Shaping a nanobody against a bacterial DUSAM domain-containing protein

The starting design was a nanobody (VHH) of 115 residues: QLQLVESGGGLVQAGGSMRLSCAASRNIFDYYMGWHRQAPGKQRELVAKILGGAIDYADSVKGRFTISRDNTKNTVYLQMNSLKVEDTAVYYCAALDIFDGPLYWGQGTQVTVSS

Its target was a bacterial DUSAM domain-containing protein, or possibly one domain of it: MPEHRTWHEIRELNRRVTDLGEPLVLTDENRALLTNTASEVAITPREVTQALQDDVSAAALLKEIAKRIRVGSRRLSRAITEAIKHQEAGDLDAARAPFLELLNVEVVPFYRELAQVQLDALDEP

Predicted starting complex, target first:
Amino acid sequence: MPEHRTWHEIRELNRRVTDLGEPLVLTDENRALLTNTASEVAITPREVTQALQDDVSAAALLKEIAKRIRVGSRRLSRAITEAIKHQEAGDLDAARAPFLELLNVEVVPFYRELAQVQLDALDEP
Amino acid sequence: QLQLVESGGGLVQAGGSMRLSCAASRNIFDYYMGWHRQAPGKQRELVAKILGGAIDYADSVKGRFTISRDNTKNTVYLQMNSLKVEDTAVYYCAALDIFDGPLYWGQGTQVTVSS
């Protein structure tokens, strides 16, 4: 299995702040959580530094981190679903297409890696 | 919370076959599912993993073990053939949610291969 990830905390923080309207408090703990998770979803240290200057931009950063996780995971899930249909139909070229398209648009390293693993499996049955 | 329950372990002679099952408490389509094992005095090691159509095996079990999943039954299987004494271990089912990343483990099932 891949190494353990801790995106649960950032997604729960986003739910509380964005969905439930709780204020985002920039404690040392929350600053570290935002900084570390942002790097995992391809947000640069410069962007993080800028965002952490005030509560409004920090909440926007939190929302962007959560969005990249949500969009990336849904994109991968859809790609796998579509690929399986083509694999079951015996059309391996069509099965590859969803992952190739994902790699054209996806920035999150984890989701890019998983898509590449799926492509490699189609090439090496 | 995702709960995983392994079954199918037991005693088997070398050269024999055994099938392990892992029943999940909910849909596993978006989970990276895997089997790990831990022999006495050793660290837990990956045996096999599956996500979508992608499958990977440890070198020590390639050609002998087959992982599969049935998403309609929320179940993952490990078919173990040509078993060796070295395969003796507690086998654990594992699941990694691709959305938020918590790693879930089952309680384990003992597999003992006698010579």

All structures and effects on binding described here came from computational prediction, not from laboratory measurement. Residues are numbered sequentially along each chain, without an antibody numbering scheme.

The nanobody sat across a helical surface of the target and its N-terminal segment. In CDR1, Phe29 lay against target Ile80, Thr81 and Ile84, Asp30 hydrogen-bonded to target Ser77, and Tyr32 met target Met1, Pro2 and Leu114. In CDR2, Leu51 rested on target Ile80 and Leu114, while the backbones of Leu51 and Gly53 bonded to target Gln118. CDR3 reached target Trp7, His8, Arg11, Ser73, Leu76 and Tyr111. Each step was made on the best design so far, called the parent, and compared with it.

1. The binder bearing glutamate in place of Lys49 was predicted to underperform the parent. This CDR2 lysine had only grazed target Met1, yet the variant could not be placed on the target with confidence. So faint a contact did not explain the loss, and Lys49 stayed.

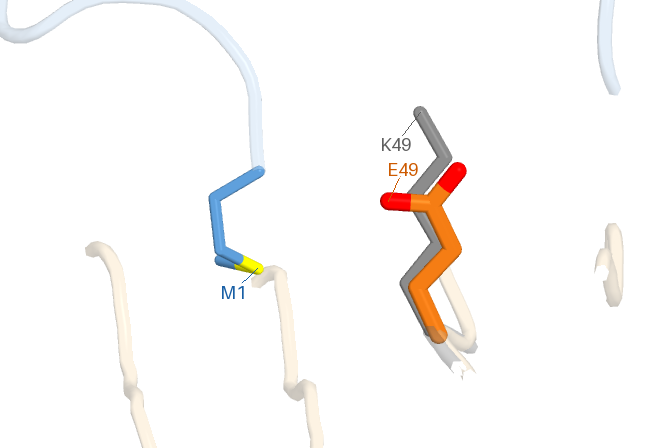
Glutamate (orange) in place of Lys49 (gray) near target Met1 (blue), with the variant laid onto the parent's pose. Only one of the repeated predictions is pictured each time, with dashes for its possible hydrogen bonds; the description keeps to bonds found in a majority of the models.

2. With glutamate in place of binder Phe99, the complex was predicted to form more readily. The CDR3 phenylalanine had leaned on target Arg11 and Ser73. Glutamate kept both contacts and added a salt bridge to the arginine and a hydrogen bond to the serine, suggesting that a carboxylate suited this polar patch better than an aromatic ring. Glu99 was carried forward.

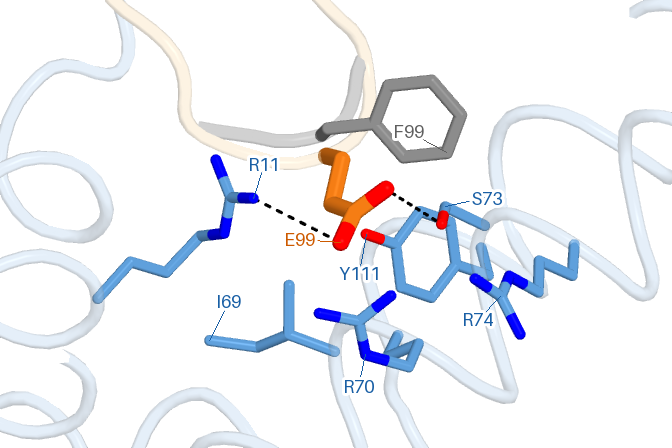
Glutamate in place of binder Phe99, with target Arg11, Arg70, Ser73 and Tyr111.

3. What leucine in place of Gly53 did, basically, was boost predicted binding by a large margin. The backbone hydrogen bond to target Gln118 survived, and the new CDR2 side chain settled against target Ile84 and Leu122. Covering hydrophobic surface that glycine could not reach probably drove the gain, although binder Asn71 also acquired a hydrogen bond to target Glu88. This variant became the parent.

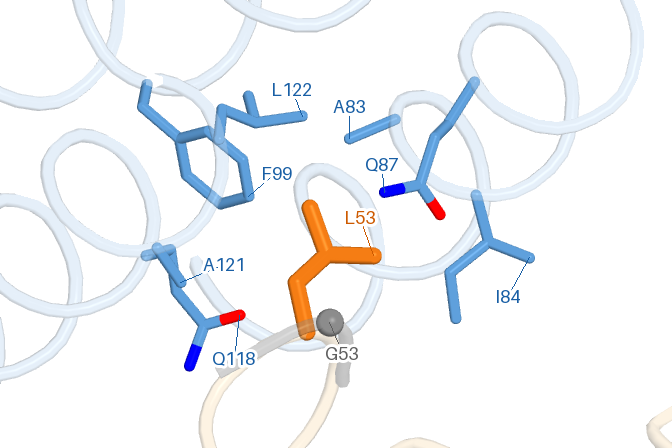
Leucine in place of Gly53, with target Ala83, Ile84, Gln118 and Leu122.

4. Put simply, arginine in place of Gly101 made the modelled binder stick far less tightly. The CDR3 glycine had brushed target Arg11, whereas arginine found no lasting partner. The pose shifted, separating binder Phe29 from target Ile84 and binder Leu51 from target Ile80. The loop as it stood apparently could not accommodate the long side chain, and the parent was retained.

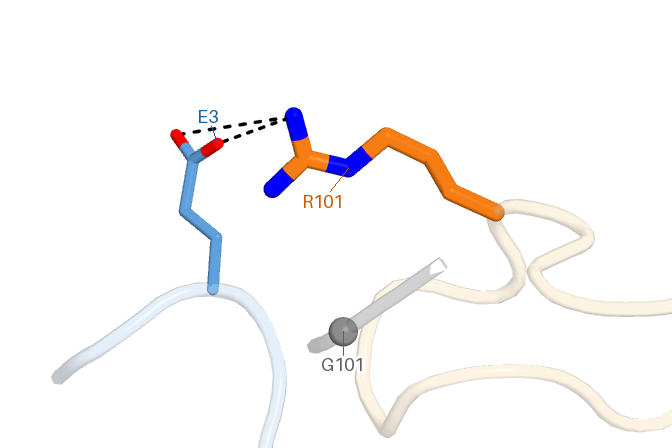
Arginine in place of Gly101 near target Glu3, with the parent laid onto the variant's pose.

5. The predicted effect of asparagine in place of Asp56, together with glycine in place of Leu96, was about neutral. In CDR2, Asp56 had touched target Met1 and hydrogen-bonded to its backbone, while asparagine scarcely reached it. In CDR3, glycine gave up the leucine's contact with target His4. Either these contacts mattered little or rearrangements around binder Ile98 and Glu99 offset their loss. Neither replacement was kept.

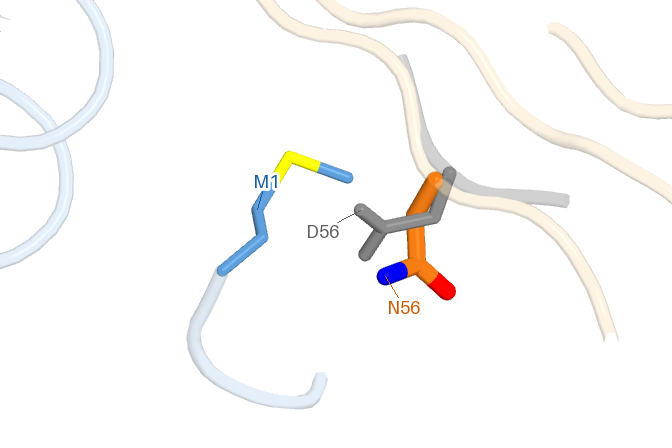
Asparagine in place of Asp56, with target Met1.

6. In the variant with tryptophan in place of Ala54, the computed bond with the target was about as strong as in the parent. The CDR2 alanine had touched target Met1, and tryptophan touched target Val117 as well. There seemed to be room for a large ring but little reward for it, so Ala54 remained.

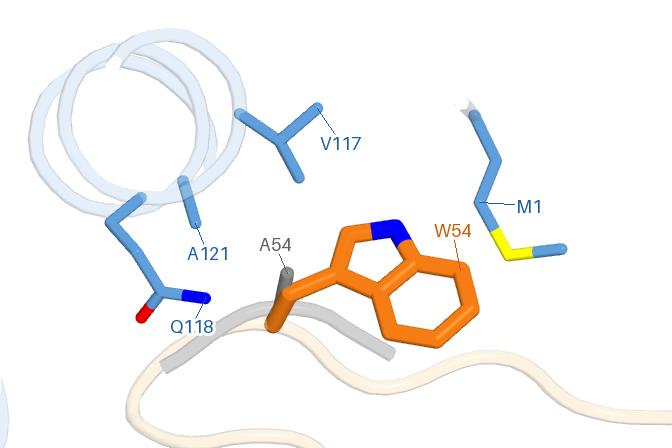
Tryptophan in place of Ala54, with target Met1, Val117, Gln118 and Ala121.

7. The binder bearing threonine in place of Asp100 and arginine in place of Gly101 outperformed the parent in the prediction. Asp100 had lain against target Arg5 and Trp7 and bonded to the backbones of target Trp7 and His8. Threonine made a backbone-to-backbone hydrogen bond with that tryptophan and touched target Arg11. Where Gly101 had hardly met the target, arginine now lay against target His4, Trp7 and Phe110, bonded to the backbone of target Arg5 and formed a salt bridge with target Glu40. The same arginine had done badly on the same parent in step 4, so its value depended on its neighbour. Threonine, never tried alone, may have let the loop present it properly. Both were carried forward.

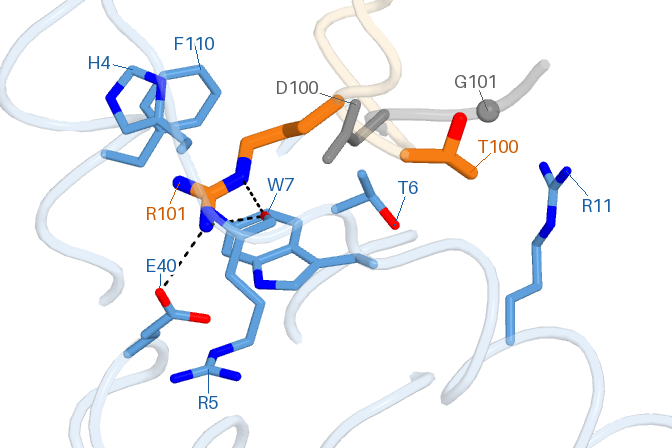
Threonine in place of Asp100 and arginine in place of Gly101, with target His4, Arg5, Trp7, Arg11, Glu40 and Phe110.

8. With phenylalanine in place of Thr100, the complex was expected to form far less readily. The backbone bond to target Trp7 and the contact with target Arg11 disappeared, and the ring made no stable contact of its own. The pose shifted, taking binder Phe29 off target Ile80, Thr81 and Ile84. Bulk here probably disturbed the seating of CDR3, and Thr100 stayed.

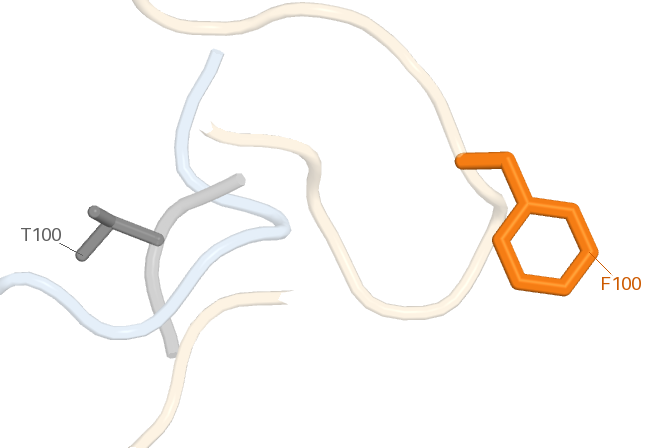
Phenylalanine in place of Thr100, with the parent laid onto the variant's pose.

9. What threonine in place of Leu103 did was leave predicted binding much as it was. The CDR3 leucine had rested on target Met1. Threonine lost that contact, as did binder Lys49, suggesting that these touches on the tip of the target chain contributed little. The parent was unchanged.

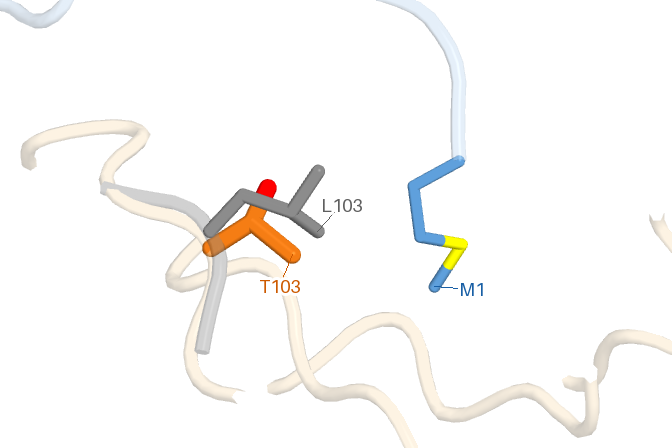
Threonine in place of Leu103, with target Met1.

10. Put simply, glutamate in place of Lys49 with glycine in place of Leu51 made the binder stick far less tightly in the model. Glycine lost the leucine's hold on target Ile80 and Leu114 and its backbone bond to target Gln118. The nanobody adopted a different pose, in which residue 49 left target Met1, hydrogen-bonded to target Thr6 and His8 and formed a salt bridge with target Arg11. Losing a hydrophobic anchor plausibly hurt, but Glu49 had been unfavorable alone, so glycine could not take all the blame. Both were discarded.

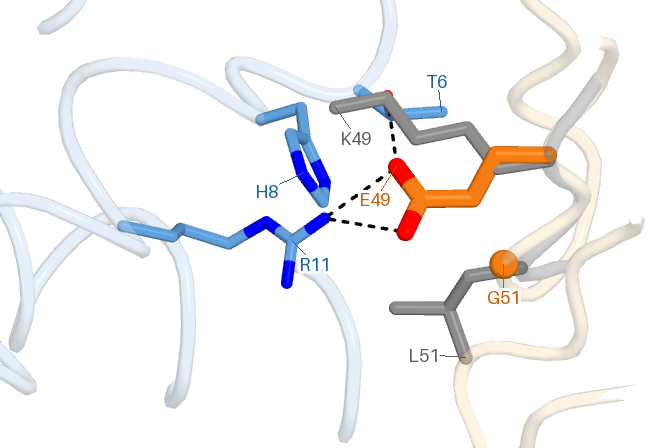
Glutamate in place of Lys49 and glycine in place of Leu51, with target Thr6, His8 and Arg11 and the parent laid onto the variant's pose.

11. The effect of glutamate in place of Arg101 on computed binding was strongly negative. The arginine's network with target His4, Trp7, Phe110 and Glu40 vanished, along with its hydrogen bond, leaving only a touch on target Arg5. A shorter, negative side chain was probably both repelled by target Glu40 and poorly suited to the aromatic rings. Arg101 was retained.

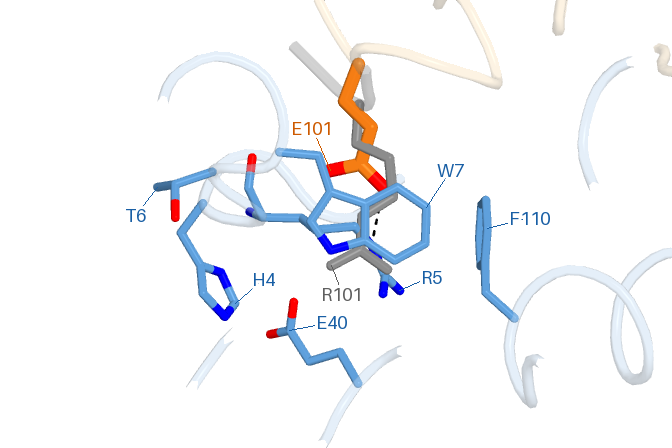
Glutamate in place of Arg101, with target His4, Arg5, Trp7, Glu40 and Phe110.

12. In the variant with leucine in place of Arg101, the predicted bond with the target was weaker than in the parent. Leucine still met target Trp7 and Phe110, but lost target His4, the hydrogen bond to target Arg5 and the salt bridge to target Glu40. The penalty was smaller than for glutamate, suggesting that nonpolar contact supplied part of the arginine's value and polar bonding added to it. The parent stood.

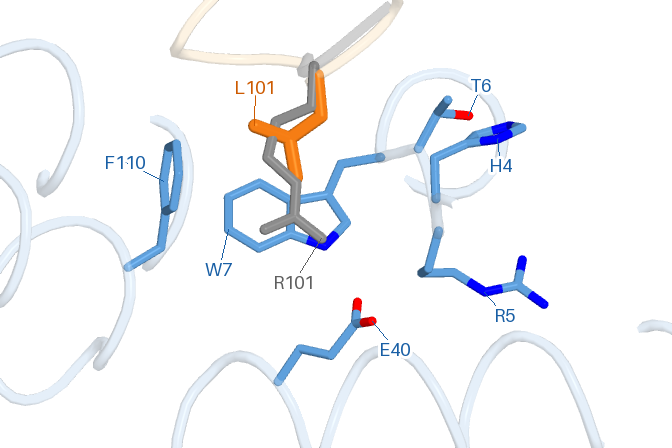
Leucine in place of Arg101, with target His4, Arg5, Trp7, Glu40 and Phe110.

13. The binder bearing phenylalanine in place of Tyr32 and threonine in place of Ile98 was computed to underperform the parent. Residue 32 still touched target Met1 and Leu114, and residue 98 kept target Leu114 and its backbone bond to target Tyr111. These unchanged contacts did not explain the decline, and the loss of a hydroxyl in CDR1 could not be separated from the added polarity in CDR3. Neither replacement was adopted.

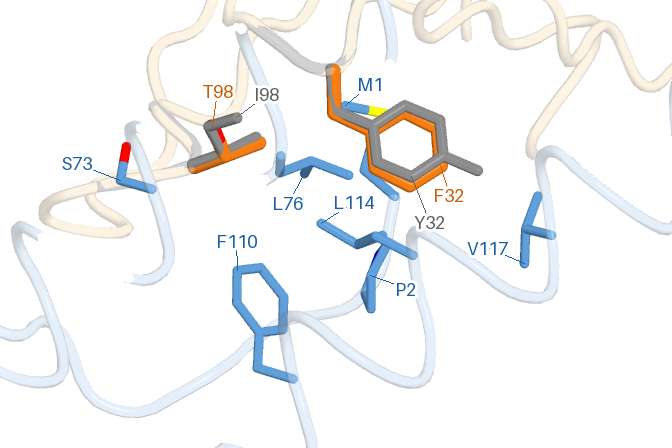
Phenylalanine in place of Tyr32 and threonine in place of Ile98, with target Met1, Leu76, Phe110 and Leu114.

14. With leucine in place of Gly34 and isoleucine in place of Glu99, the modelled complex formed less readily. Gly34, in CDR1, had skimmed target Met1, while leucine found no consistent contact, and binder Tyr32 and His36 lost their links to that methionine. Isoleucine touched target Ser73 as glutamate had, but offered no charge to the polar patch. Either replacement could have been responsible, and both were dropped.

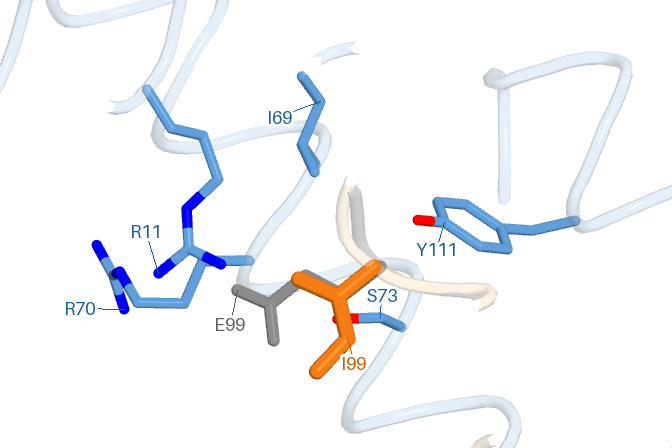
Isoleucine in place of Glu99, with target Arg11, Ile69, Arg70, Ser73 and Tyr111.

15. What valine in place of Pro102 did, basically, was boost predicted binding. The CDR3 proline had only just reached target Thr6, whereas valine sat against it. Closer contact may have helped, as may freeing the backbone from the proline ring. Val102 was carried forward.

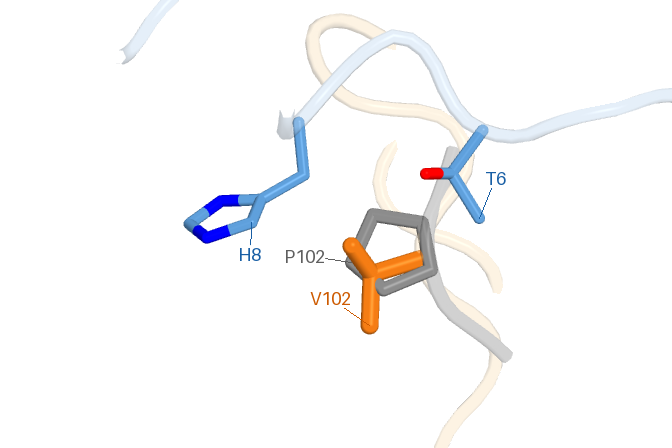
Valine in place of Pro102, with target Thr6 and His8.

16. Put simply, glycine in place of Ala54 was predicted to make the binder stick much as before. Alanine had rested on target Val117 and Gln118, while glycine only grazed these and target Ala121. Together with step 6, this suggested that side-chain size mattered little here. The parent kept its alanine.

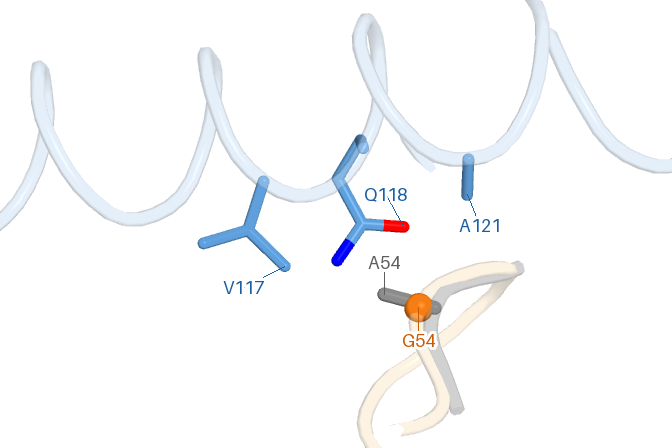
Glycine in place of Ala54, with target Val117, Gln118 and Ala121.

17. The expected effect on binding of arginine in place of Leu53, combined with glycine in place of Arg101, was strongly negative. Arg53 kept target Ile84, reached target Gln87 and formed a salt bridge with target Glu88, but lost target Ala83, Leu122 and the backbone bond to Gln118. Gly101 offered only a backbone hydrogen bond to target His4 where the arginine's network had been. The new salt bridge evidently did not make up for these losses, though their separate costs were unknown. The variant was set aside.

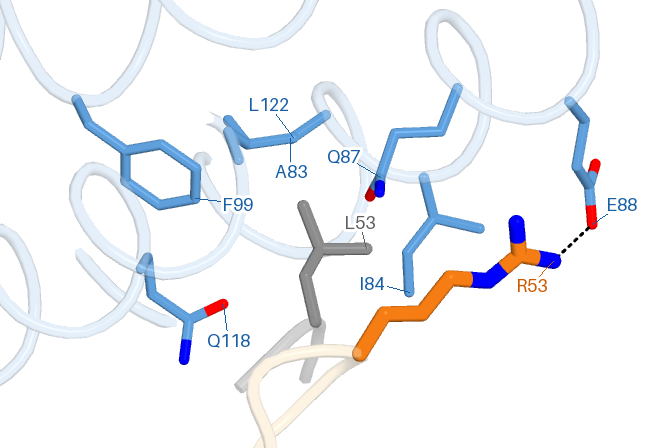
Arginine in place of Leu53, with target Ala83, Ile84, Gln87, Glu88, Gln118 and Leu122.

The best design overall came from step 15 and carried the replacements Leu53, Glu99, Thr100, Arg101 and Val102: QLQLVESGGGLVQAGGSMRLSCAASRNIFDYYMGWHRQAPGKQRELVAKILGLAIDYADSVKGRFTISRDNTKNTVYLQMNSLKVEDTAVYYCAALDIETRVLYWGQGTQVTVSS

It was predicted to bind far better than the starting design, and its interface was modelled with confidence.

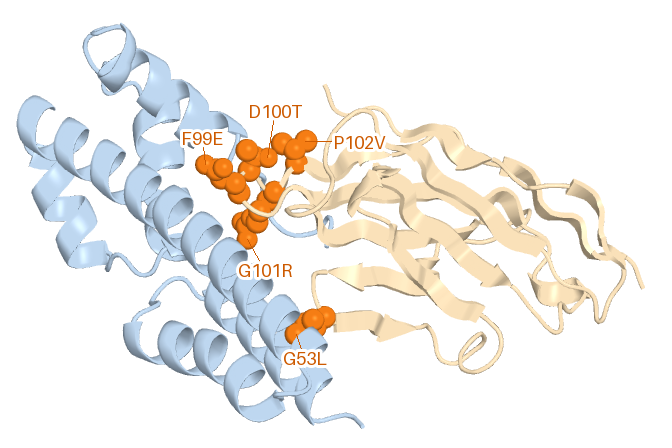
The whole final complex, with the target pale blue, the binder pale orange and the side chains that differ from the start as orange spheres.

On the target's helices, the predictions favored hydrophobic side chains: binder Phe29, Leu51 and Leu53 covered the surface formed by target Ile80, Ala83, Ile84, Leu114 and Leu122, supported by binder Tyr32 and Ile98. Hydrogen bonds ran from binder Asp30 to target Ser77, and from the binder's backbone to target Tyr111 and Gln118.

In CDR3, they favored matched charges and compact neighbours. That meant glutamate at 99 beside target Arg11 and Ser73, threonine at 100 along the backbone of target Trp7, and valine at 102 against target Thr6. At 101 they favored arginine, which both covered target Trp7 and Phe110 and reached target Glu40, provided threonine rather than aspartate preceded it.

Binder positions 54 and 103 tolerated the replacements tried, as did 56 and 96 when changed together. The predictions disfavored glutamate at 49, a bulky ring at 100, and leucine or especially glutamate at 101. They also went against every variant that gave up Leu51 or Leu53, although those residues were only ever removed alongside another replacement.